# Nanobody substitutions at the surface of a Burkholderia glyoxalase-family protein

The nanobody covers a patch of β-strands, an adjoining loop and a flanking helix on its target, a glyoxalase/bleomycin resistance protein/dioxygenase from Burkholderia. All structures and binding effects described here are predicted by computation, and none has been measured experimentally.

Target sequence: MTETTPTMKLNHLSFPSADTLATARFFERYLGFTIAGSWDKSWILKRPGFDVVIDHVGDGVPAWPTNFHVGFELPSLDAVHALFARFKEEGVAMETDVFNNGRGSRFFCRAPGGVMFELNTRADAAPEYQGTFDD

Starting nanobody: QVKLQESGGGLVQPGGSLRLSCASSVPISRFNSVGWYRQAPGKQRELVAGIFDKDKIIYADSVKGRFTISRDDAKNTVFLQMNSLTTEDTAVYYCNAFKYVGGDFPTYWGQGTQVTVSS

In silico complex, binder last:
């Protein structure tokens, strides 16, 4: 008989936001979520197998730890560049240009309400990094 | 216990109109949000229009200006007026109600009503 960690599924994240509706619309418009509900100025959004909750935090701007972010992987270098160009054209707050330090091309941006995202691909990663995030 | 029943779907020509109704077995004032979603064959279910957090109305960009969501609390009914319909609006339309209960998110769906826009 072996001792094992119970089976678990990462099924949601919750984020504070200074502008919860704008954050919810950003997730719906760009990140593949559907707005599913709202209460007390907070929102829940859904995609298959994963929920996002956008928490109302009053009138203040959330204080984010340095480098806190959520990453999304795209299937190709072309997809990363296309999304970067779209975000730039549509006025998304960009934190970086597209860059590749050997781990694959990526860029960082902020949703309305302050949360930072990384959009990346491993398609052009150096060979030693191709297995990053793999099972 | 909570039941939502859609009606008003059907076949309509492009440019036409339909009015969908969603009757609730309980007062709709009990819900934090109510709305309409649709699913076309081979596509994911998407928000069409919702009344969120009591009074915040959101429309999908594809229907804004053509569709109007409303509610009648006395009749426990949510409505979707759909004008200037196009073939892209063909889908099953679902009524949805959402409630927040101390960290839990009970959600209720109707069975759906088919809307077909065909020339």
């Amino acid at each position: 008989m072996t001792e094992t960690t119970p089976t678990m599924k990462l099924n949601h994240l919750s984020f504070p936001s200074a502008d919860t509706l704008a954050t919810a619309r950003f997730f719906e418009r760009y990140l593949g979520f559907t707005i599913a509900g709202s209460w007390d100025k907070s929102w829940i959004l859904k995609r298959p197998g994963f929920d996002v909750v956008i928490d109302h935090v009053g009138d203040g701007v959330p204080a984010w730890p340095t480098n806190f972010h959520v990453g999304f992987e795209l299937p190709s270098l072309d997809a990363v560049h296309a999304l970067f160009a779209r975000f730039k054209e549509e006025g998304v707050a960009m934190e970086t240009d597209v860059f590749n330090n050997g781990r694959g091309s990526r860029f960082f941006c902020r949703a309305p309400g302050g949360v930072m995202f990384e959009l990346n691909t491993r398609a052009d990663a150096a060979p030693e990094y191709q297995g990053t995030f793999d099972d | 216990q909570v039941k939502l029943q859609e009606s008003g779907g059907g076949l309509v020509q492009p440019g036409g109109s339909l009015r969908l109704s969603c009757a609730s077995s309980v007062p709709i004032s009990r819900f934090n949000s109510v709305g309409w979603y649709r699913q076309a064959p081979g596509k994911q279910r998407e928000l069409v229009a919702g009344i969120f957090d009591k009074d915040k109305i959101i429309y999908a960009d594809s229907v804004k200006g053509r569709f109007t969501i409303s509610r009648d609390d006395a009749k426990n009914t949510v409505f979707l007026q759909m004008n200037s319909l196009t073939t892209e609006d063909t889908a099953v339309y679902y009524c949805n109600a959402f409630k927040y209960v101390g960290g839990d998110f009970p959600t209720y769906w109707g069975q759906g009503t088919q809307v077909t826009v065909s020339s």

Residues are numbered sequentially along each chain rather than by an antibody scheme. All three of the binder's complementarity-determining regions (CDRs) meet the target, and its framework adds a hydrogen bond from Tyr37 to the backbone of target Ile35. This design is the first baseline.

## 1. S33N, I58V, Y100P

In the binder, Ser33 (CDR1) hydrogen-bonds to the backbone of target Ser38, Ile58 (CDR2) rests against target Leu21, Arg25 and Trp43, and Tyr100 (CDR3) lies on target Trp39. With all three replaced, predicted affinity falls sharply, and the baseline stands. The mutant has no reliable modelled placement, so contacts cannot identify the cause.

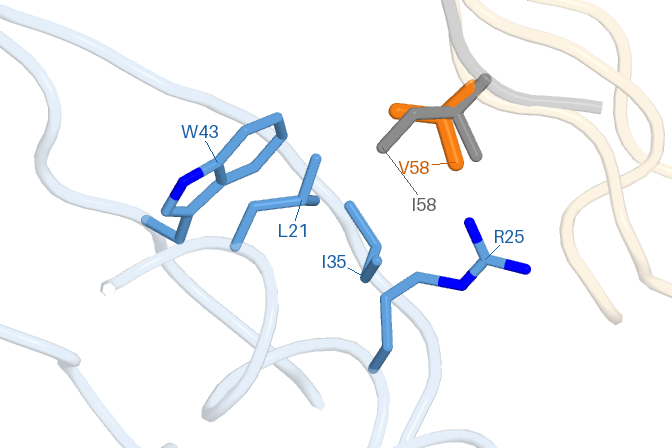
Binder substitution I58V (old side chain gray, new one orange) beside target Leu21, Arg25, Ile35 and Trp43 (blue). Each close-up shows one of several predicted models, with close polar atoms joined by dashes; only those that persist from model to model count as bonds in the text.

## 2. D53E, K56I, F105L

Binder Asp53 (CDR2) hydrogen-bonds to the target backbone at Asp40 and Lys41, close to Asp40's negative charge. Lys56 (CDR2) touches target Leu21 and Trp43, and Phe105 (CDR3) touches target Trp39 and Ile44. Predicted affinity rises, and this mutant becomes the baseline.

Glu53 hydrogen-bonds to target Ser38 and the backbone of Trp39 and Asp40, although the like charges remain close. Ile56 retains target Trp43, and Leu105 retains target Trp39. Glutamate's longer reach and a nonpolar neighbor for Trp43 may both contribute.

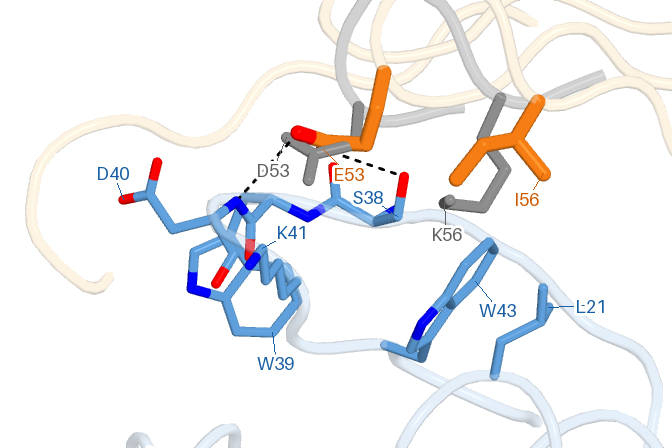
D53E and K56I beside target Leu21, Ser38 through Lys41, and Trp43.

## 3. V34L, E53N, Y100K

Binder Val34 has no lasting target contact, Glu53 bonds to target Ser38 through Asp40, and Tyr100 covers target Trp39. The combination is predicted to be harmful and is dropped. Lys100 still reaches Trp39 and Leu34 stays uninvolved, but Asn53 keeps just one of glutamate's hydrogen bonds, to the Asp40 backbone. A thinner polar network may explain the decline.

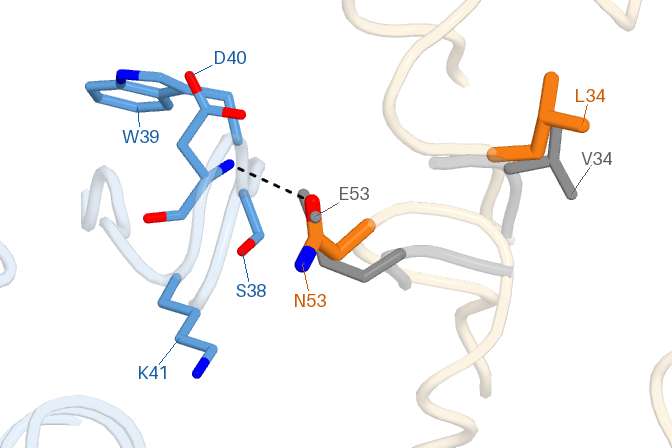
E53N and V34L with target Ser38 through Lys41.

## 4. I56L, I58M, F98Y, Y100F

Binder Ile56 and Ile58 both lean on target Trp43. In CDR3, Phe98 spans target Gly37, Ser38, Trp39 and Ile44, while Tyr100 also meets Trp39. Predicted affinity is much lower, and the baseline is kept. No dependable complex emerges. An added hydroxyl at position 98 might fit poorly against the strands, but its effect is not isolated.

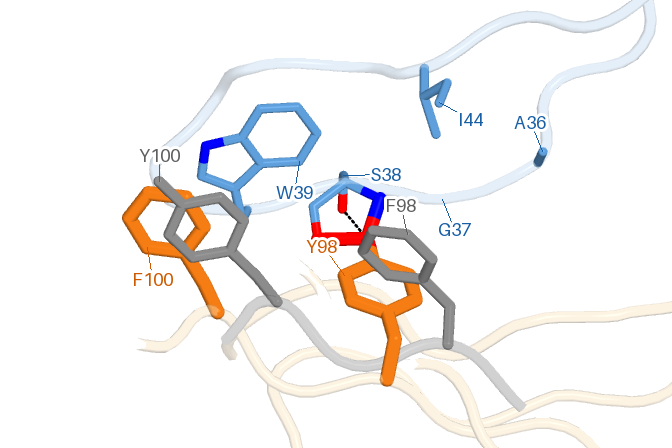
F98Y and Y100F near target Ala36 through Trp39, and Ile44.

## 5. N32Y, S33H, Y100F

Binder Asn32 only grazes target Ser38 and Trp39, Ser33 hydrogen-bonds to Ser38, and Tyr100 sits against Trp39. These substitutions are predicted to be very harmful and are discarded. The binding geometry becomes uncertain, possibly because two bulky CDR1 side chains crowd the target strand.

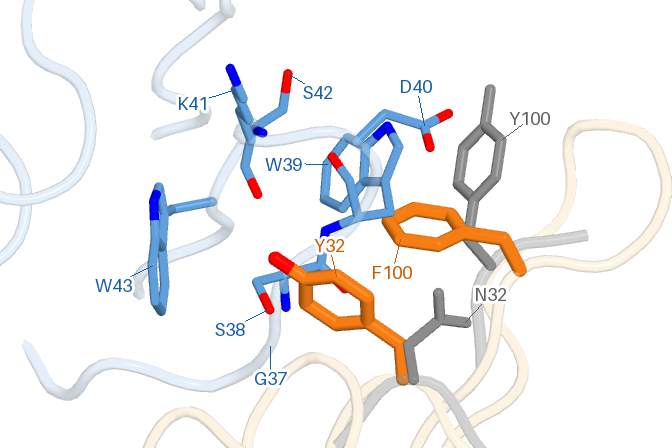
N32Y and Y100F, overlaid on the baseline pose, with target Gly37 through Trp43.

## 6. I56V, I58V, Y59W, Y100Q

Binder Ile56 and Ile58 contact target Trp43, Tyr59 has no regular partner, and Tyr100 contacts target Trp39. Predicted affinity falls, leaving the baseline in place.

Val56 and Gln100 keep their tryptophan contacts, but Val58 touches target Arg25 instead of Trp43. Trp59 gains a backbone hydrogen bond to Arg25, while binder Ser33 loses a bond to target Ser38. The smaller valines may leave Trp43 less well covered.

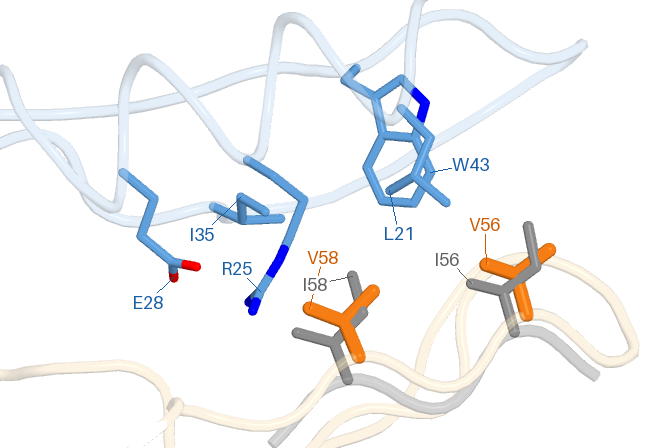
I58V and I56V near target Leu21, Arg25 and Trp43.

## 7. F52H, E53S, F98T

Binder Phe52 (CDR2) nestles among target Ile35, Gly37, Ser38 and Trp43. Glu53 bonds to target Ser38 through Asp40, and Phe98 covers target Gly37 through Trp39 plus Ile44. Predicted affinity falls steeply, so nothing is carried forward. The mutant cannot be placed with confidence, plausibly because two large hydrophobic rings give way to smaller, polar groups.

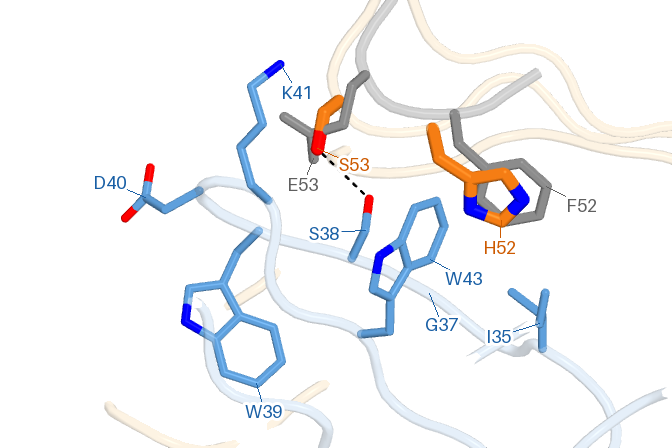
E53S and F52H beside target Ile35, Ser38, Asp40 and Trp43.

## 8. S33N, Y59D, Y100W

Binder Ser33 bonds to target Ser38, Tyr59 makes no persistent contact, and Tyr100 rests on target Trp39. For this mutant, predicted affinity is far lower, and the baseline remains. Its modelled position is too uncertain to explain the result. Extra bulk at 100 and a new charge at 59 are candidate causes, as is S33N, which it shares with mutant 1.

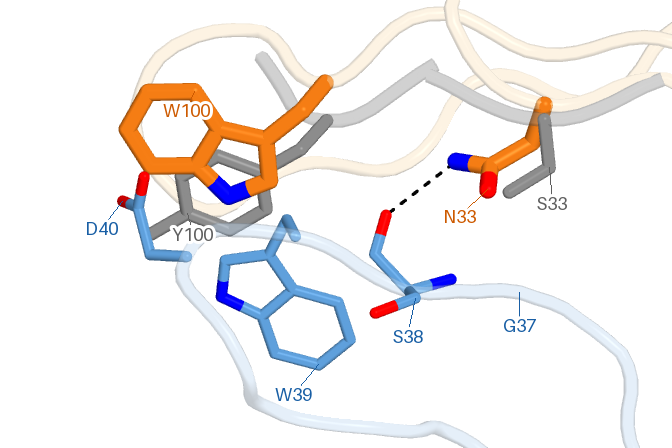
S33N and Y100W with target Gly37 through Asp40.

## 9. I58L, Y100K, G103R, T107F

Binder Ile58 touches target Trp43 and Tyr100 touches target Trp39, whereas Gly103 and Thr107 in CDR3 have no stable contacts. The set is predicted to be helpful, and all four substitutions enter the baseline.

Leu58 reaches target Leu21 and Ile35 as well as Trp43. Phe107 settles against target Ala36, Ile44 and Lys46, as binder Phe98 gives up Ile44. Lys100 stays on Trp39, and Arg103 finds no partner. Broader nonpolar coverage from 58 and 107 is a likely reason, though neither is tested alone.

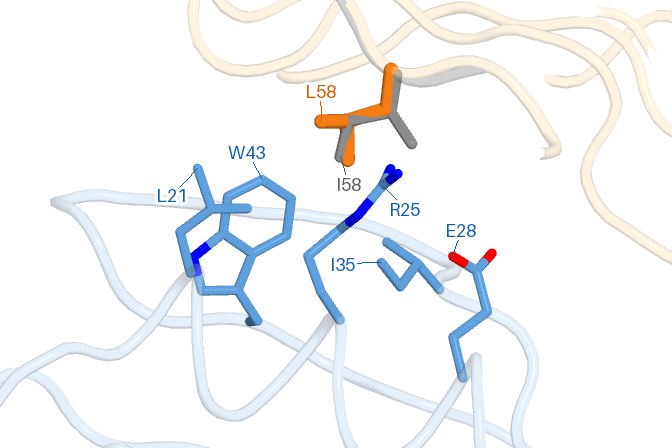
I58L among target Leu21, Arg25, Ile35 and Trp43.

## 10. F52D, E53Q, F98Y, K100F

Binder Phe52 lies between target Ile35 and Trp43, Glu53 bonds to target Ser38 through Asp40, and Phe98 and Lys100 share target Trp39. Replacing them is predicted to be severely harmful, and the mutant is set aside. No convincing binding mode remains. Burying a charged aspartate in the nonpolar site of Phe52 would probably be costly.

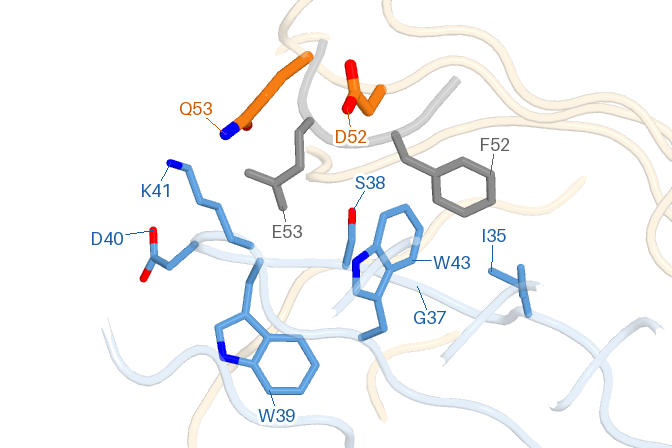
F52D and E53Q, overlaid on the baseline pose, near target Ile35, Ser38, Asp40 and Trp43.

## 11. R30S, S33N, P106L

Binder Arg30 (CDR1) and Pro106 (CDR3) lack consistent target contacts, while Ser33 hydrogen-bonds to target Ser38. Predicted affinity is higher, making this the new baseline.

Asn33 keeps the bond to the Ser38 backbone and fits against target Gly37 and Ser38. Ser30 and Leu106 remain unengaged but could alter loop shape. Because S33N also occurs in mutants 1 and 8, either its effect depends on context or the accompanying substitutions decide these outcomes.

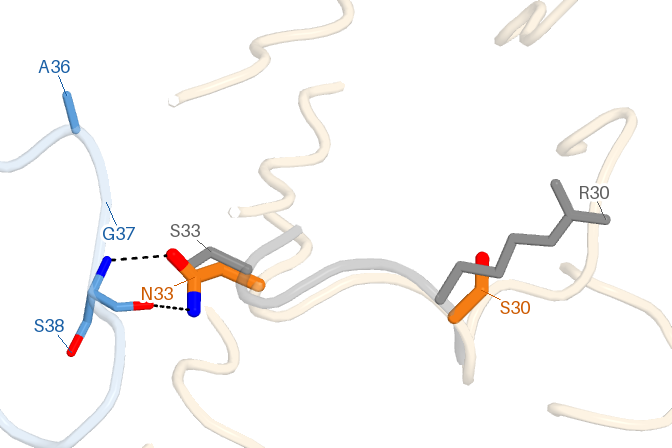
S33N and R30S with target Ala36, Gly37 and Ser38.

## 12. E53D, L58F, K100F

Binder Glu53 now bonds to the target backbone from Trp39 to Lys41, Leu58 meets target Leu21 and Trp43, and Lys100 lies along Trp39. Predicted affinity falls a long way, and the baseline holds. There is no trustworthy pose to inspect. Phe58 may be too bulky, and every mutant carrying Phe100 has fared similarly, though always alongside other substitutions.

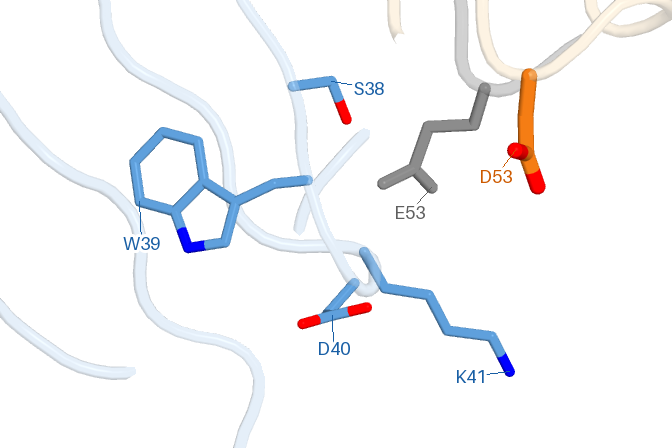
E53D, overlaid on the baseline pose, beside target Ser38 through Lys41.

## 13. F52L, E53N, Y59S

Binder Phe52 contacts target Ile35, Gly37, Ser38 and Trp43, Glu53 holds the target's Asp40 loop, and Tyr59 has no steady partner. Predicted affinity is much lower, and the substitutions are dropped.

Leu52 reaches only Ser38 and Trp43. Asn53 bonds to target Ser38 but releases the loop, and binder Ile56 loses Trp43. Nonpolar character alone may be insufficient at 52, although the lost loop bonds could matter as much.

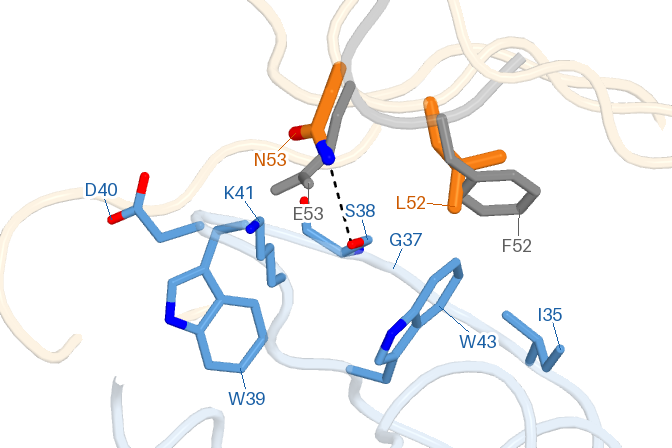
E53N and F52L near target Ile35, Gly37 through Lys41, and Trp43.

## 14. E53D, K100P, L105F, L106P

Binder Glu53 bonds to the backbone of target Trp39 through Lys41, Lys100 and Leu105 touch Trp39, and Leu106 makes no sustained contact. This mutant is predicted to be harmful and is not adopted.

Asp53 keeps the backbone bonds to Asp40 and Lys41, and Pro100 and Phe105 still meet Trp39. Binder Asn33 no longer nestles against target Ser38. These modest shifts explain little, and the two prolines may constrain CDR3 unfavorably.

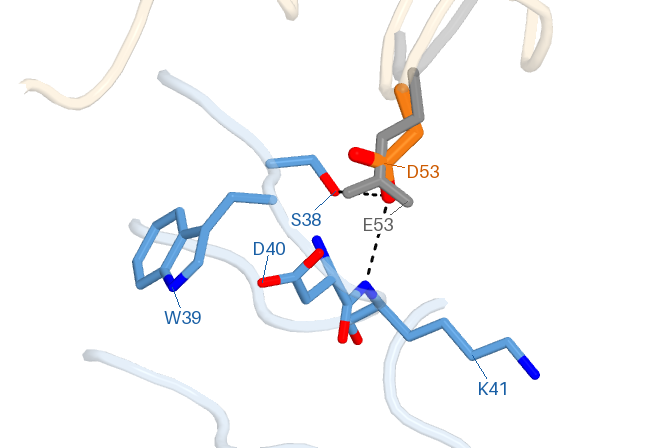
E53D beside target Ser38, Trp39, Asp40 and Lys41.

## 15. E53D, K100Y, L105F

Binder Glu53 again starts on the target's Asp40 loop, with Lys100 and Leu105 on target Trp39. Restoring the three starting residues is predicted to be harmless but brings no clear gain, so the baseline is unchanged.

Asp53 bonds to target Ser38 and the Lys41 backbone, and Tyr100 and Phe105 cover Trp39. Binder Phe105 and Phe98 both reach target Ile44. Since E53D and L105F are tolerated here, the decline in mutant 14 more likely stems from one or both prolines.

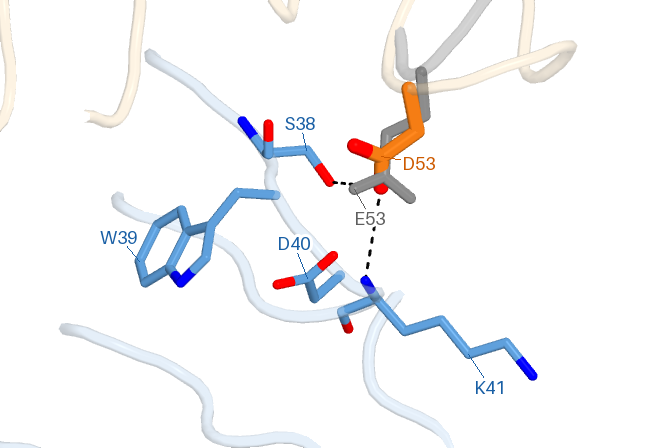
E53D with target Ser38 through Lys41.

## 16. F52P, E53V, L105F

Binder Phe52 sits among target Ile35, Gly37, Ser38 and Trp43, Glu53 bonds to the target's Asp40 loop, and Leu105 touches target Trp39. Predicted affinity falls sharply, and the baseline is retained.

Pro52 rests only on Trp43, with a backbone hydrogen bond to Ser38, and the new valine makes no lasting contact. Phe105 reaches target Trp39, Ile44 and the target's own Val53, but binder Ile56 loses target Trp43 and Leu58 loses target Leu21. Added CDR3 contact apparently cannot offset a loosened CDR2.

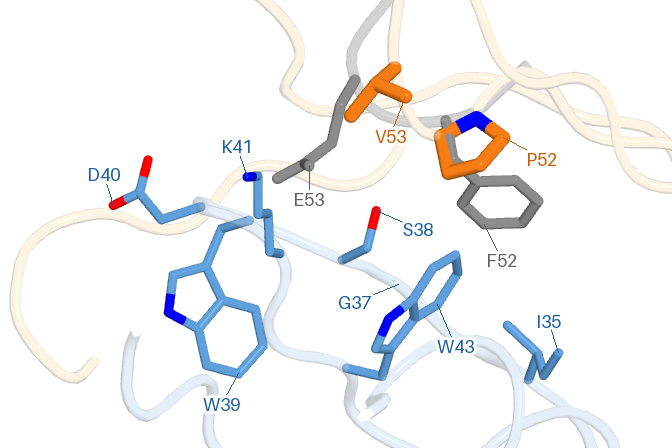
E53V and F52P near target Ile35, Ser38, Asp40 and Trp43.

## Final design and the target's preferences

The best design overall is mutant 11, whose predicted affinity is much higher than that of the starting nanobody. It carries R30S, S33N, D53E, K56I, I58L, Y100K, G103R, F105L, P106L and T107F.

Final nanobody: QVKLQESGGGLVQPGGSLRLSCASSVPISSFNNVGWYRQAPGKQRELVAGIFEKDIILYADSVKGRFTISRDDAKNTVFLQMNSLTTEDTAVYYCNAFKKVGRDLLFYWGQGTQVTVSS

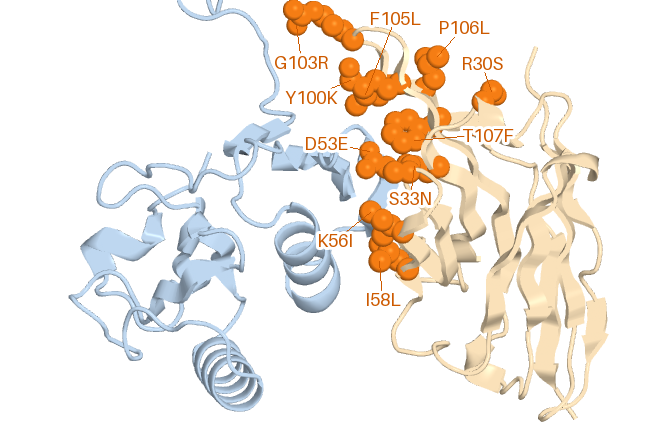
The final complex, with the target pale blue, the binder pale orange and side chains that differ from the start as orange spheres.

The predictions favor a binder that covers the target's nonpolar strand surface while hydrogen-bonding to its exposed backbone. Phenylalanines at binder 52 and 98 lie over target Gly37, whose lack of a side chain leaves room for rings. Aliphatic Ile56 and Leu58 cover target Trp43, and Phe107 extends the interface to target Ala36 and Lys46. Against target Trp39, lysine or tyrosine at binder 100 and leucine or phenylalanine at 105 are accepted.

For polar contacts, the favored designs keep Tyr37 on the backbone of target Ile35, asparagine or serine at 33 on target Ser38, and glutamate or aspartate at 53 on the target's Asp40 loop, despite the like charge.

The predictions disfavor combinations that replace binder Phe52 or Phe98, remove the acid at 53, shorten both 56 and 58, or put proline, phenylalanine or tryptophan at 100. Because every mutant combines several substitutions, these preferences remain inferences for any single position.